The binder covers a surface made of loops on a thioesterase domain-containing protein from Alphaproteobacteria. These loops are rich in proline and glycine, and present rings and exposed backbone to the binder, a two-helix protein of 75 residues.

Target sequence: MSDAVPEGYSYAPSPSAFPNHVGRIFHKTVELPGGEAEKWIALYVEDHHVNSWGMAHGGLIAFLAEVATSSAAWDPSGPPVVTISLTTQFLRAPKLGQLLEMRSQATRRTRSLVFVDAQAFADGELQFTATAVNKVIGG

Starting binder sequence: GLEERLRRYRRSFEEVMRAYRAAFLRYLRNVAEHDDDDEEAREVRRALLARMRYYYERLQAIGEAIFELEQALAQ

The two are predicted to dock like this:
């Protein structure tokens, strides 16, 4: 049976092929008063994401961190952005069958740069954290 | 039926995705080839951004329709 869209999330395939090969990445936006919205992504950890012990590969985690932080940095009505720095702290390994949820939020915007923080959770426990800097192209 | 509609939406998704990528590449070329104070280049850039936004919104809508059809066919 297909996994259901998590409560409050929506899904559409990415315009990019690489994320679609990884799996279905669900999206949610939480609007906050007077500030940057929280951008959430979610993905079910499946067989192709894990090693032989059922634990998610670090490459998947880094990829998800980049997707999450880019979703907070990029405004679809504005210029494209590119990630120029991504730092992750691997605290726990998400496991087969878990729903991995990651929140991200821009913490500062300049004319040419966006700074983003992110945290990921599974079963209410923090799995990894990330920080990113994105460059605005042609802004 | 549902299967034929799904095939049509998938084709449309691919077509719009190609157009989106083409606009994006033209935007990058414009940025690489022109100075920031080139008004003609900036005007082209603004038009490309509007087109990219339009295609992005279409991809989102088509993708949602594809997902809904896939769920209906799974019943």
């Amino acid at each position: 049976m297909s996994d259901a869209v998590p409560e409050g999330y929506s899904y559409a395939p990415s315009p990019s092929a690489f994320p679609n090969h990884v799996g279905r990445i669900f999206h949610k936006t939480v609007e906050l008063p007077g500030g940057e919205a929280e951008k959430w992504i979610a993905l079910y950890v499946e067989d192709h994401h894990v090693n032989s012990w059922g634990m998610a590969h670090g490459g998947l985690i880094a990829f998800l961190a980049e997707v999450a932080t880019s979703s907070a940095a990029w405004d679809p009505s504005g210029p494209p952005v590119v990630t120029i720095s991504l730092t992750t702290q691997f605290l726990r390994a998400p496991k087969l069958g878990q729903l991995l949820e990651m929140r991200s939020q821009a913490t500062r915007r300049t004319r040419s740069l966006v700074f983003v923080d992110a945290q990921a959770f599974a079963d209410g426990e923090l799995q990894f954290t990330a920080t990113a800097v994105n460059k605005v192209i042609g802004g | 039926g549902l299967e034929e509609r799904l095939r049509r939406y998938r084709r449309s998704f691919e077509e719009v995705m190609r157009a989106y990528r083409a606009a994006f590449l033209r935007y990058l070329r414009n940025v690489a080839e022109h100075d920031d104070d080139d008004e003609e280049a900036r005007e082209v850039r603004r038009a490309l951004l509007a087109r990219m936004r339009y295609y992005y919104e279409r991809l989102q809508a088509i993708g949602e329709a594809i997902f809904e059809l896939e769920q209906a066919l799974a019943q």

Initially, the binder's first helix meets target Pro15, Pro80, Ile137 and Gly138. Its second helix lies along the target's Trp74–Pro79 loop, passes Pro15 and reaches Val5, Tyr11 and Arg24. Each round edits the parent sequence, meaning the best design so far. All structures and outcomes are model predictions, untested by experiment.

## Round 1: M17R and F24L

If M17R and F24L are made, the binder is predicted to bind far better. Binder Arg17 rests on target Pro15 as methionine did, and the smaller Leu24 replaces phenylalanine against target Pro80. With the partners unchanged, the contacts do not explain the gain. Both edits enter the parent sequence.

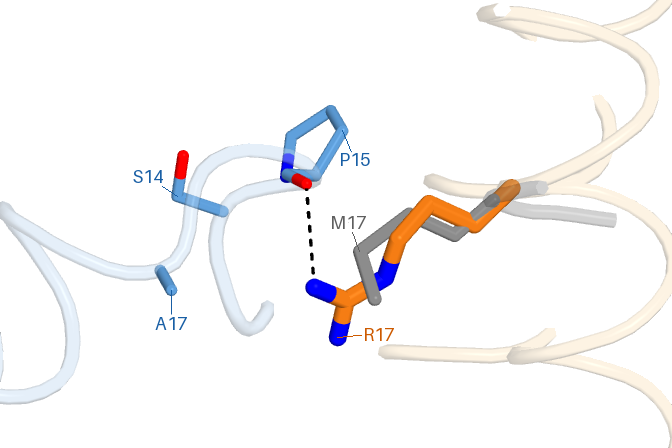
M17R near target Ser14 and Pro15, with the old side chain gray, the new one orange and target residues blue. Dashes in these pictures mark polar contacts in a single prediction; the text goes by what most predictions agree on, which may be fewer bonds.

## Round 2: M52Q and Q60M

Assessed computationally, the binder with M52Q and Q60M performs like the parent sequence. Binder Met52 had no stable contact, whereas glutamine's amide hydrogen-bonds to the backbone of target Pro76 and Gly78. Binder Met60 reaches target Pro15, where glutamine only grazed Ala12. Despite these added contacts, neither edit is kept.

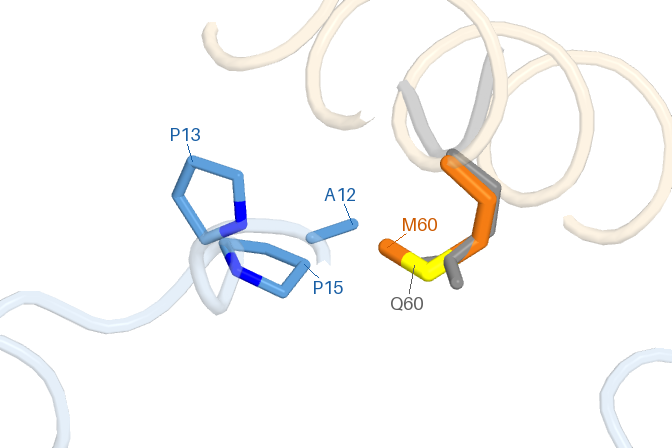
Q60M beside target Ala12, Pro13 and Pro15.

## Round 3: R17A and R53H

Under R17A and R53H, the predicted interface becomes neither stronger nor weaker. The short Ala17 nearly loses target Pro15, and binder Tyr56 also leaves it. Binder His53 retains target Ser77 and bonds to the Pro76 backbone, while binder Arg21 bonds to that of Pro15. Gains may offset losses, and the parent sequence stands.

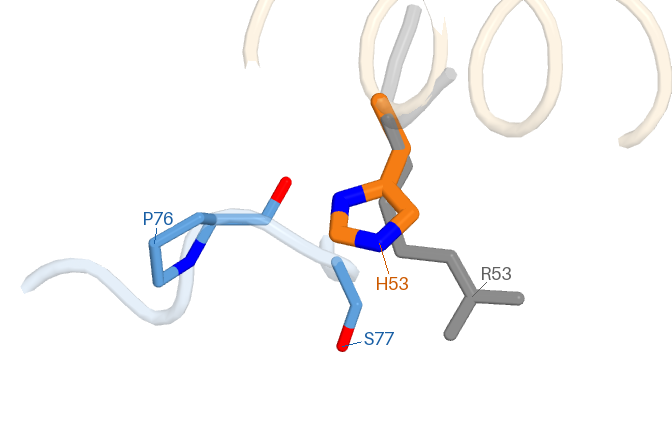
R53H beside target Pro76 and Ser77.

## Round 4: L28F and Q60N

Per the model, L28F with Q60N probably leaves affinity unaltered. Binder Leu28 only brushed target Ile137, while the larger phenylalanine lies against both Ile137 and Pro80. Binder Asn60 stays at the fringe of target Ala12. The extra hydrophobic contact brings no evident benefit, and both edits are dropped.

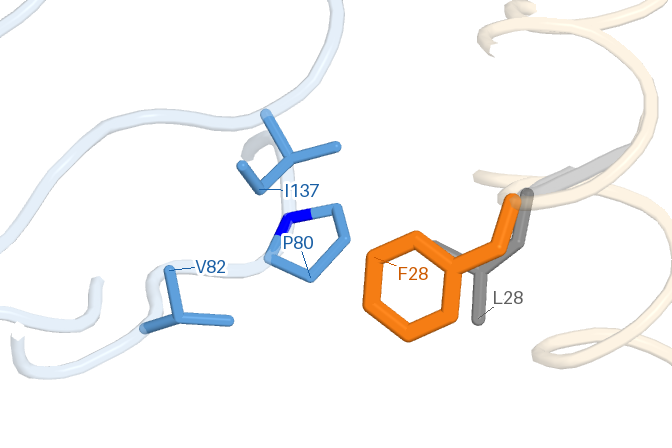
L28F among target Pro80, Val82 and Ile137.

## Round 5: A50R, M52Q and R53K

If A50R, M52Q and R53K are made, the model expects better binding. Binder Gln52 again bonds to the backbone of target Pro76 and Gly78, and now also leans on Trp74. Binder Lys53 adds target Pro76 to arginine's contact with Ser77; position 50 stays clear of the target. Since M52Q brought no net gain in round 2, the benefit may depend on the combination. All three are carried forward.

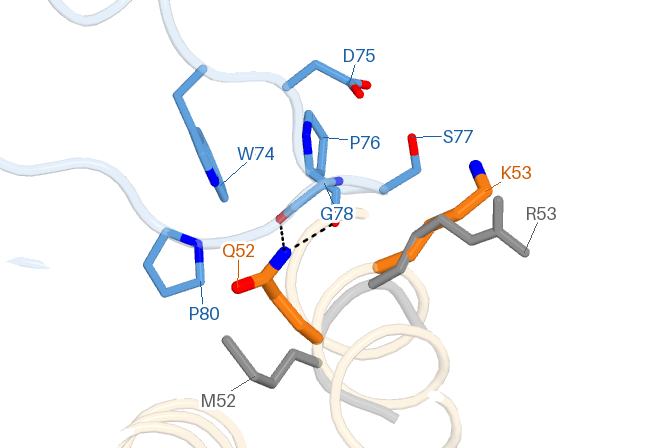
M52Q and R53K along the target loop from Trp74 to Pro80.

## Round 6: F13Q and Y56I

Assessed by prediction, F13Q with Y56I falls far short of the parent sequence. Binder Gln13 scarcely reaches target Pro13, which phenylalanine covered, and binder Arg17 loses Pro15. Binder Ile56 keeps tyrosine's partners, target Pro15, Trp74 and Pro76. Flat aromatic faces suit proline rings, so removing either could be costly. Both edits are discarded.

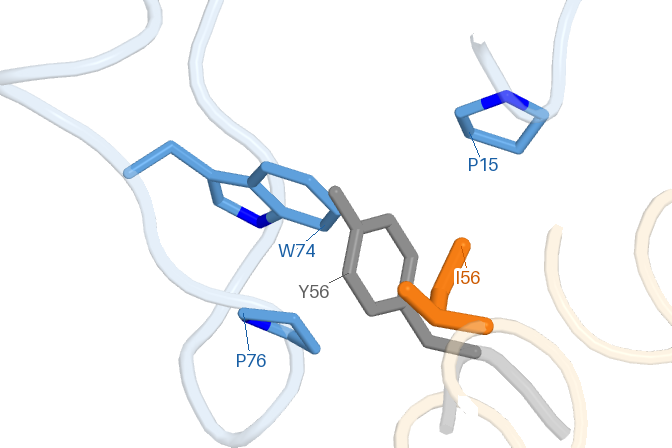
Y56I among target Pro15, Trp74 and Pro76.

## Round 7: Q52F and E64Y

Under Q52F and E64Y, the modelled interface becomes far weaker. Binder Phe52 has no polar side-chain group, and gives up glutamine's backbone bonds and its contact with target Trp74. Binder Tyr64 settles on target Tyr11 and Ala12, which glutamate only skimmed. The loosened hold on the Trp74 loop is a plausible cause, and neither edit is retained.

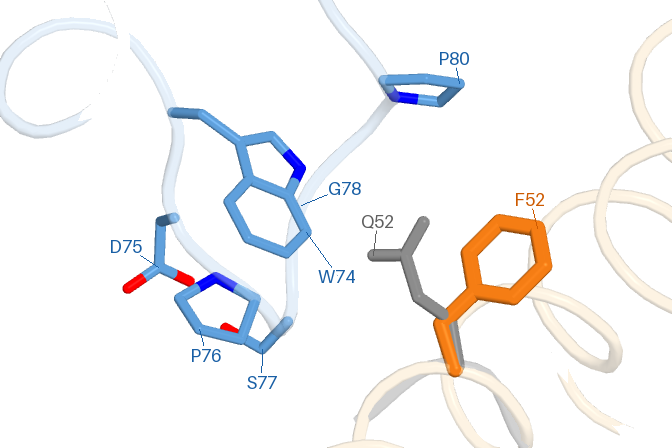
Q52F beside target Trp74, Pro76, Gly78 and Pro80.

## Round 8: R45W, Y56E and E64R

Per the model, R45W, Y56E and E64R together probably lower affinity sharply. Binder Glu56 keeps target Trp74 but loses Pro15 and Pro76, and nearby binder Gln52 loses Trp74 and its bond to Pro76. Binder Trp45 gains a firmer contact with target Gly138, while Arg64 remains peripheral. A carboxylate probably suits this nonpolar patch poorly. The parent sequence is unchanged.

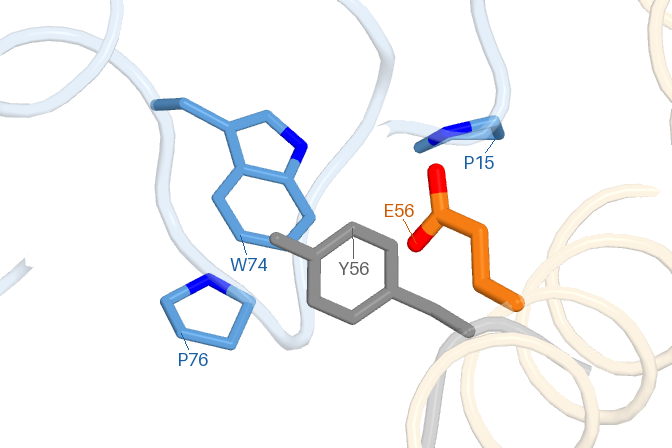
Y56E near target Pro15, Trp74 and Pro76.

## Round 9: L24D and L59Q

If L24D and L59Q are made, predicted binding is far worse. The short, charged Asp24 all but leaves target Pro80, though binder Gln59 still meets Pro15. Binder Tyr20 loses Pro15, and Gln52 loses part of its hold on the Trp74 loop. Polar groups seem poor substitutes for leucine against these prolines, and the pair is rejected.

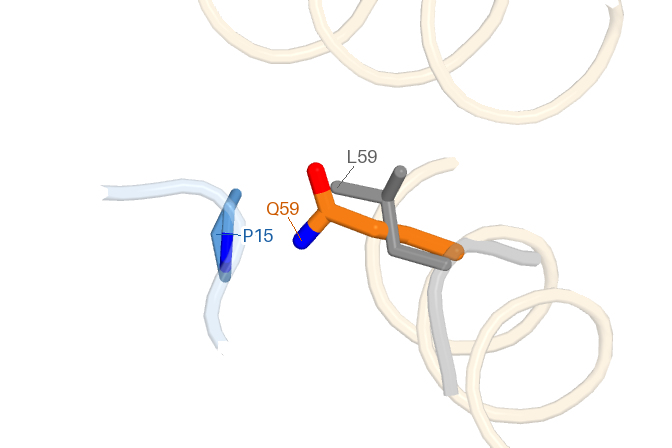
L59Q beside target Pro15.

## Round 10: A19R, E39P and Q60M

Assessed in the model, A19R, E39P and Q60M match the parent sequence. Binder positions 19 and 39 make no lasting target contact before or after. Binder Met60 again reaches target Pro15, and Arg45 bonds to the backbone of target Gly138. These additions appear dispensable, and no edit is kept.

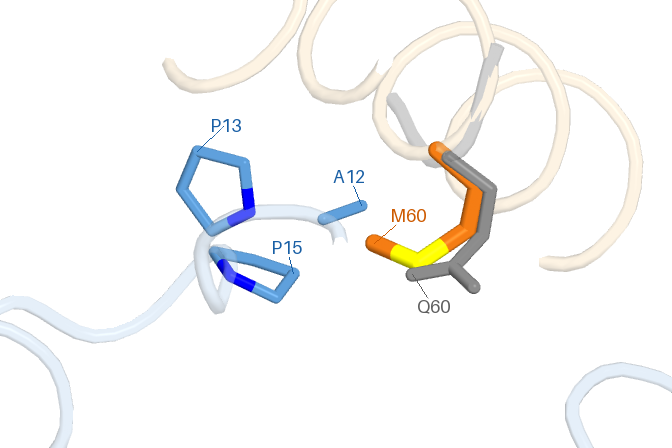
Q60M near target Ala12, Pro13 and Pro15.

## Round 11: K53L and L59Y

Under K53L and L59Y, the interface is expected to weaken. Binder Leu53 keeps lysine's partners, target Pro76 and Ser77. Binder Tyr59 extends beyond leucine's contact with target Pro15 to touch Pro13 and Ser14 and bond to their backbone. Binder Gln52 loses target Trp74, but the contacts otherwise leave the decline unexplained. Neither edit is adopted.

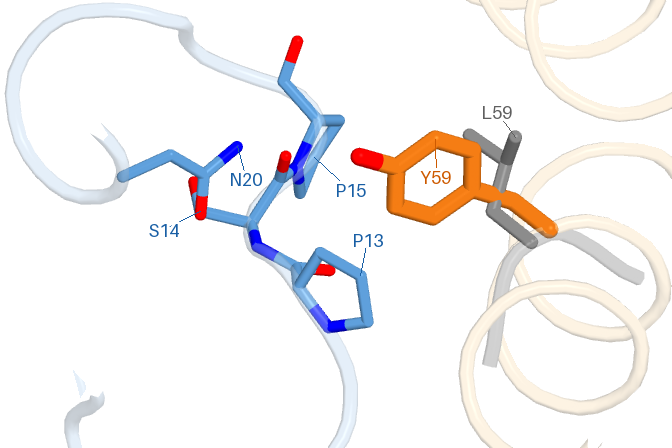
L59Y beside target Pro13, Ser14, Pro15 and Asn20.

## Round 12: Y27I and F67M

Per the model, Y27I with F67M probably reduces affinity greatly. Binder Tyr27 covered target Pro80 and bonded to the backbone of Ile137 and Gly138, while binder Phe67 lay against target Val5, Tyr11 and Arg24. The edited binder cannot be placed reliably, so its contacts are unknown. Removing aromatic anchors from both ends of the site may be responsible, and the parent sequence stays.

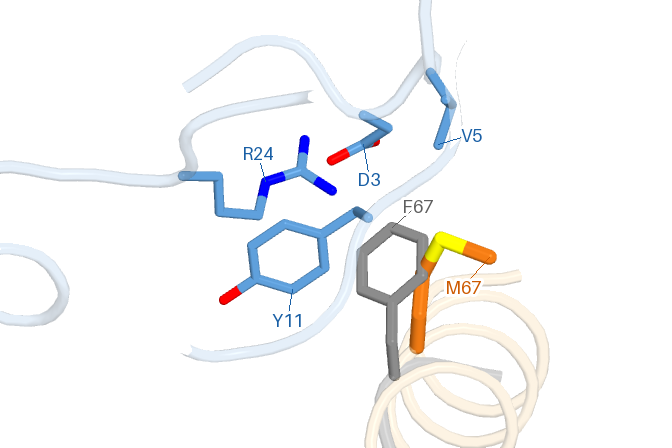
F67M near target Val5, Tyr11 and Arg24.

## Round 13: F13W and R21H

If F13W and R21H are made, the binder is expected to bind better. Binder Trp13 spreads across target Pro13, Ser14 and Pro15, where phenylalanine met only Pro13. Binder His21 bonds to the Pro15 backbone, whereas arginine had no consistent contact. The broader ring and the new bond may both help, and both edits join the parent sequence.

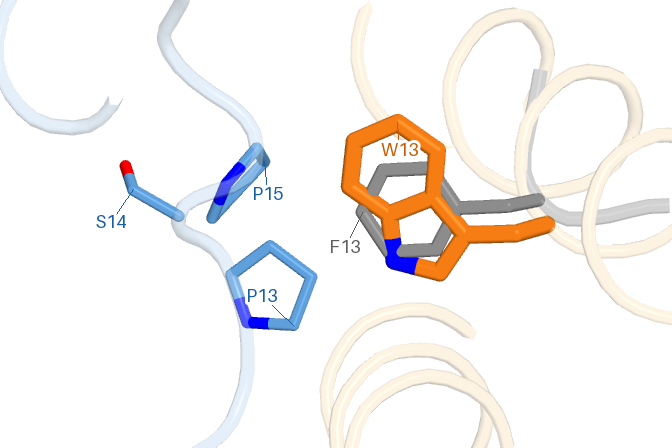
F13W against target Pro13, Ser14 and Pro15.

## Round 14: E14R, V16T and Q60M

Assessed computationally, E14R, V16T and Q60M perform on a par with the parent sequence. Binder positions 14 and 16 remain off the interface, and Met60 only skims the target's Ala12–Pro15 stretch. Binder Trp13 loses target Ser14, and binder Arg42 approaches the like-charged target Arg111, without evident net cost. The edits are set aside.

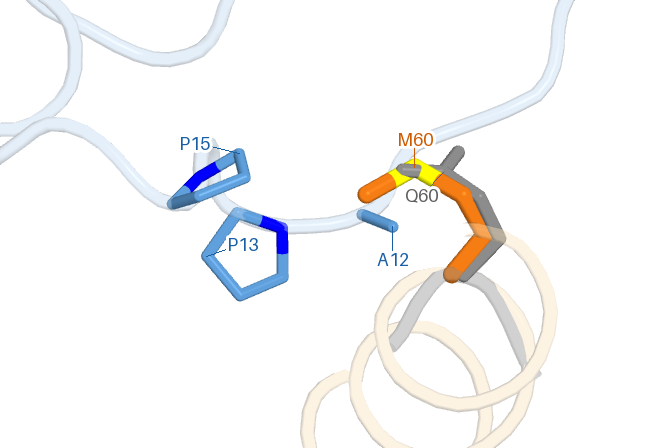
Q60M alongside target Ala12, Pro13 and Pro15.

## Round 15: R17F and Q52Y

Under R17F and Q52Y, the predicted interface becomes much weaker. Binder Phe17 stays on target Pro15 but cannot make the backbone bond that arginine forms in the parent sequence. Binder Tyr52 bonds to target Gly78 and touches Pro80, yet loses Trp74 and the Pro76 bond. As in round 7, a ring seems to fit here less well than glutamine. Both edits are dropped.

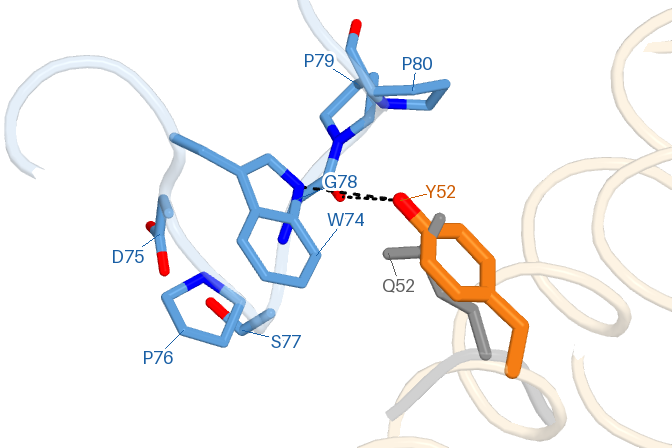
Q52Y beside target Trp74, Pro76, Gly78 and Pro80.

## Round 16: E40D and R51Q

Per the model, E40D and R51Q probably do not alter affinity. Neither binder position engages the target before or after, which likely explains why a shorter acid and a lost positive charge are tolerated. The parent sequence is retained.

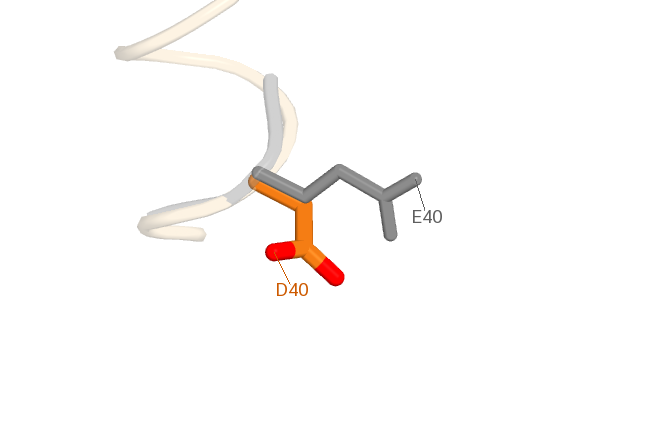
E40D, with no target residue close enough to be drawn.

## Round 17: Q52M and F67G

If Q52M and F67G are made, the model predicts worse binding. Binder Met52 lacks the amide and detaches from the target's Trp74 loop, while neighbouring Lys53 loses target Pro76. Binder Gly67, with no side chain, gives up target Val5 and Arg24 and hardly meets Tyr11. Either loss could account for the decline, and neither edit is kept.

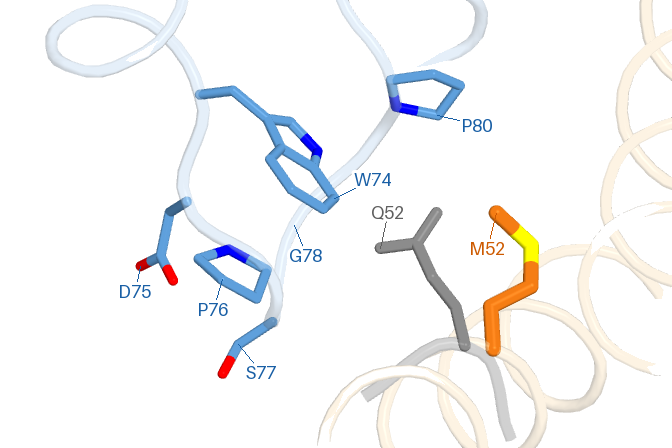
Q52M beside the target loop from Trp74 to Pro80.

## Round 18: E15R, Q60M and A72R

Assessed by prediction, E15R, Q60M and A72R perform like the parent sequence. Binder positions 15 and 72 stay away from the target. Binder Met60 rests on target Pro15, again without net benefit, and binder Arg42 loses its bond to the target's Gly139 backbone. The edits are not adopted.

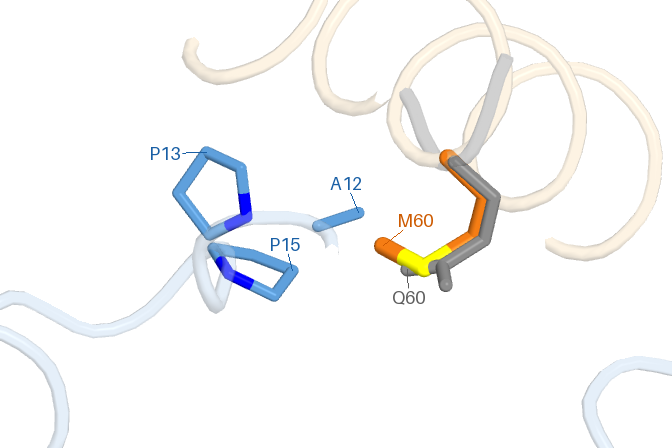
Q60M next to target Ala12, Pro13 and Pro15.

## The resulting design

The best design comes from round 13 and carries F13W, M17R, R21H, F24L, A50R, M52Q and R53K. It has a confidently modelled interface and is predicted to bind far better than the starting binder.

Final binder sequence: GLEERLRRYRRSWEEVRRAYHAALLRYLRNVAEHDDDDEEAREVRRALLRRQKYYYERLQAIGEAIFELEQALAQ

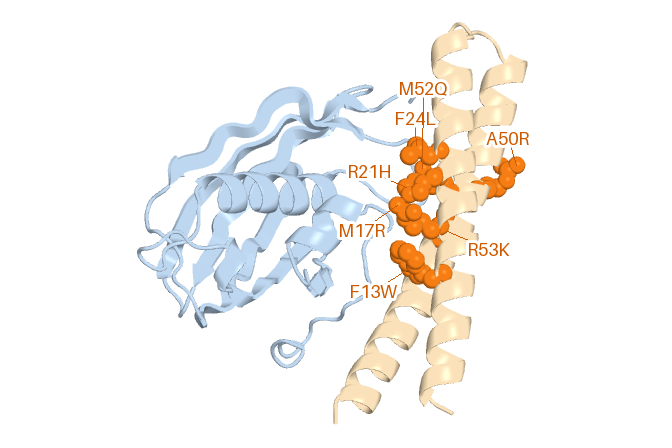
The whole final complex, with the target pale blue, the binder pale orange and side chains that differ from the start as orange spheres.

The predictions favor a binder that covers the target's prolines with nonpolar surface and hydrogen-bonds to the adjacent backbone. Because edits always came in groups, individual preferences remain inferences. Around target Pro13–Pro15, the favored arrangement is a broad aromatic at binder position 13, nonpolar Leu59, and backbone partners in Arg17 and His21. Along the target's Trp74–Pro80 loop, it is an amide at binder position 52, supported by Lys53, aromatic Tyr56 and nonpolar Leu24. Binder Tyr27 supplies both a ring for target Pro80 and bonds to the Ile137–Gly138 backbone. At the other end, binder Phe67 covers target Val5, Tyr11 and Arg24, with binder Glu70 forming a salt bridge to that arginine.

The predictions disfavor acids at binder positions 24 and 56, rings or methionine in place of Gln52, and removal of the aromatics at 13, 27, 56 and 67. Extra contact at binder positions 28 and 60, and edits confined to residues away from the target, are expected to offer little.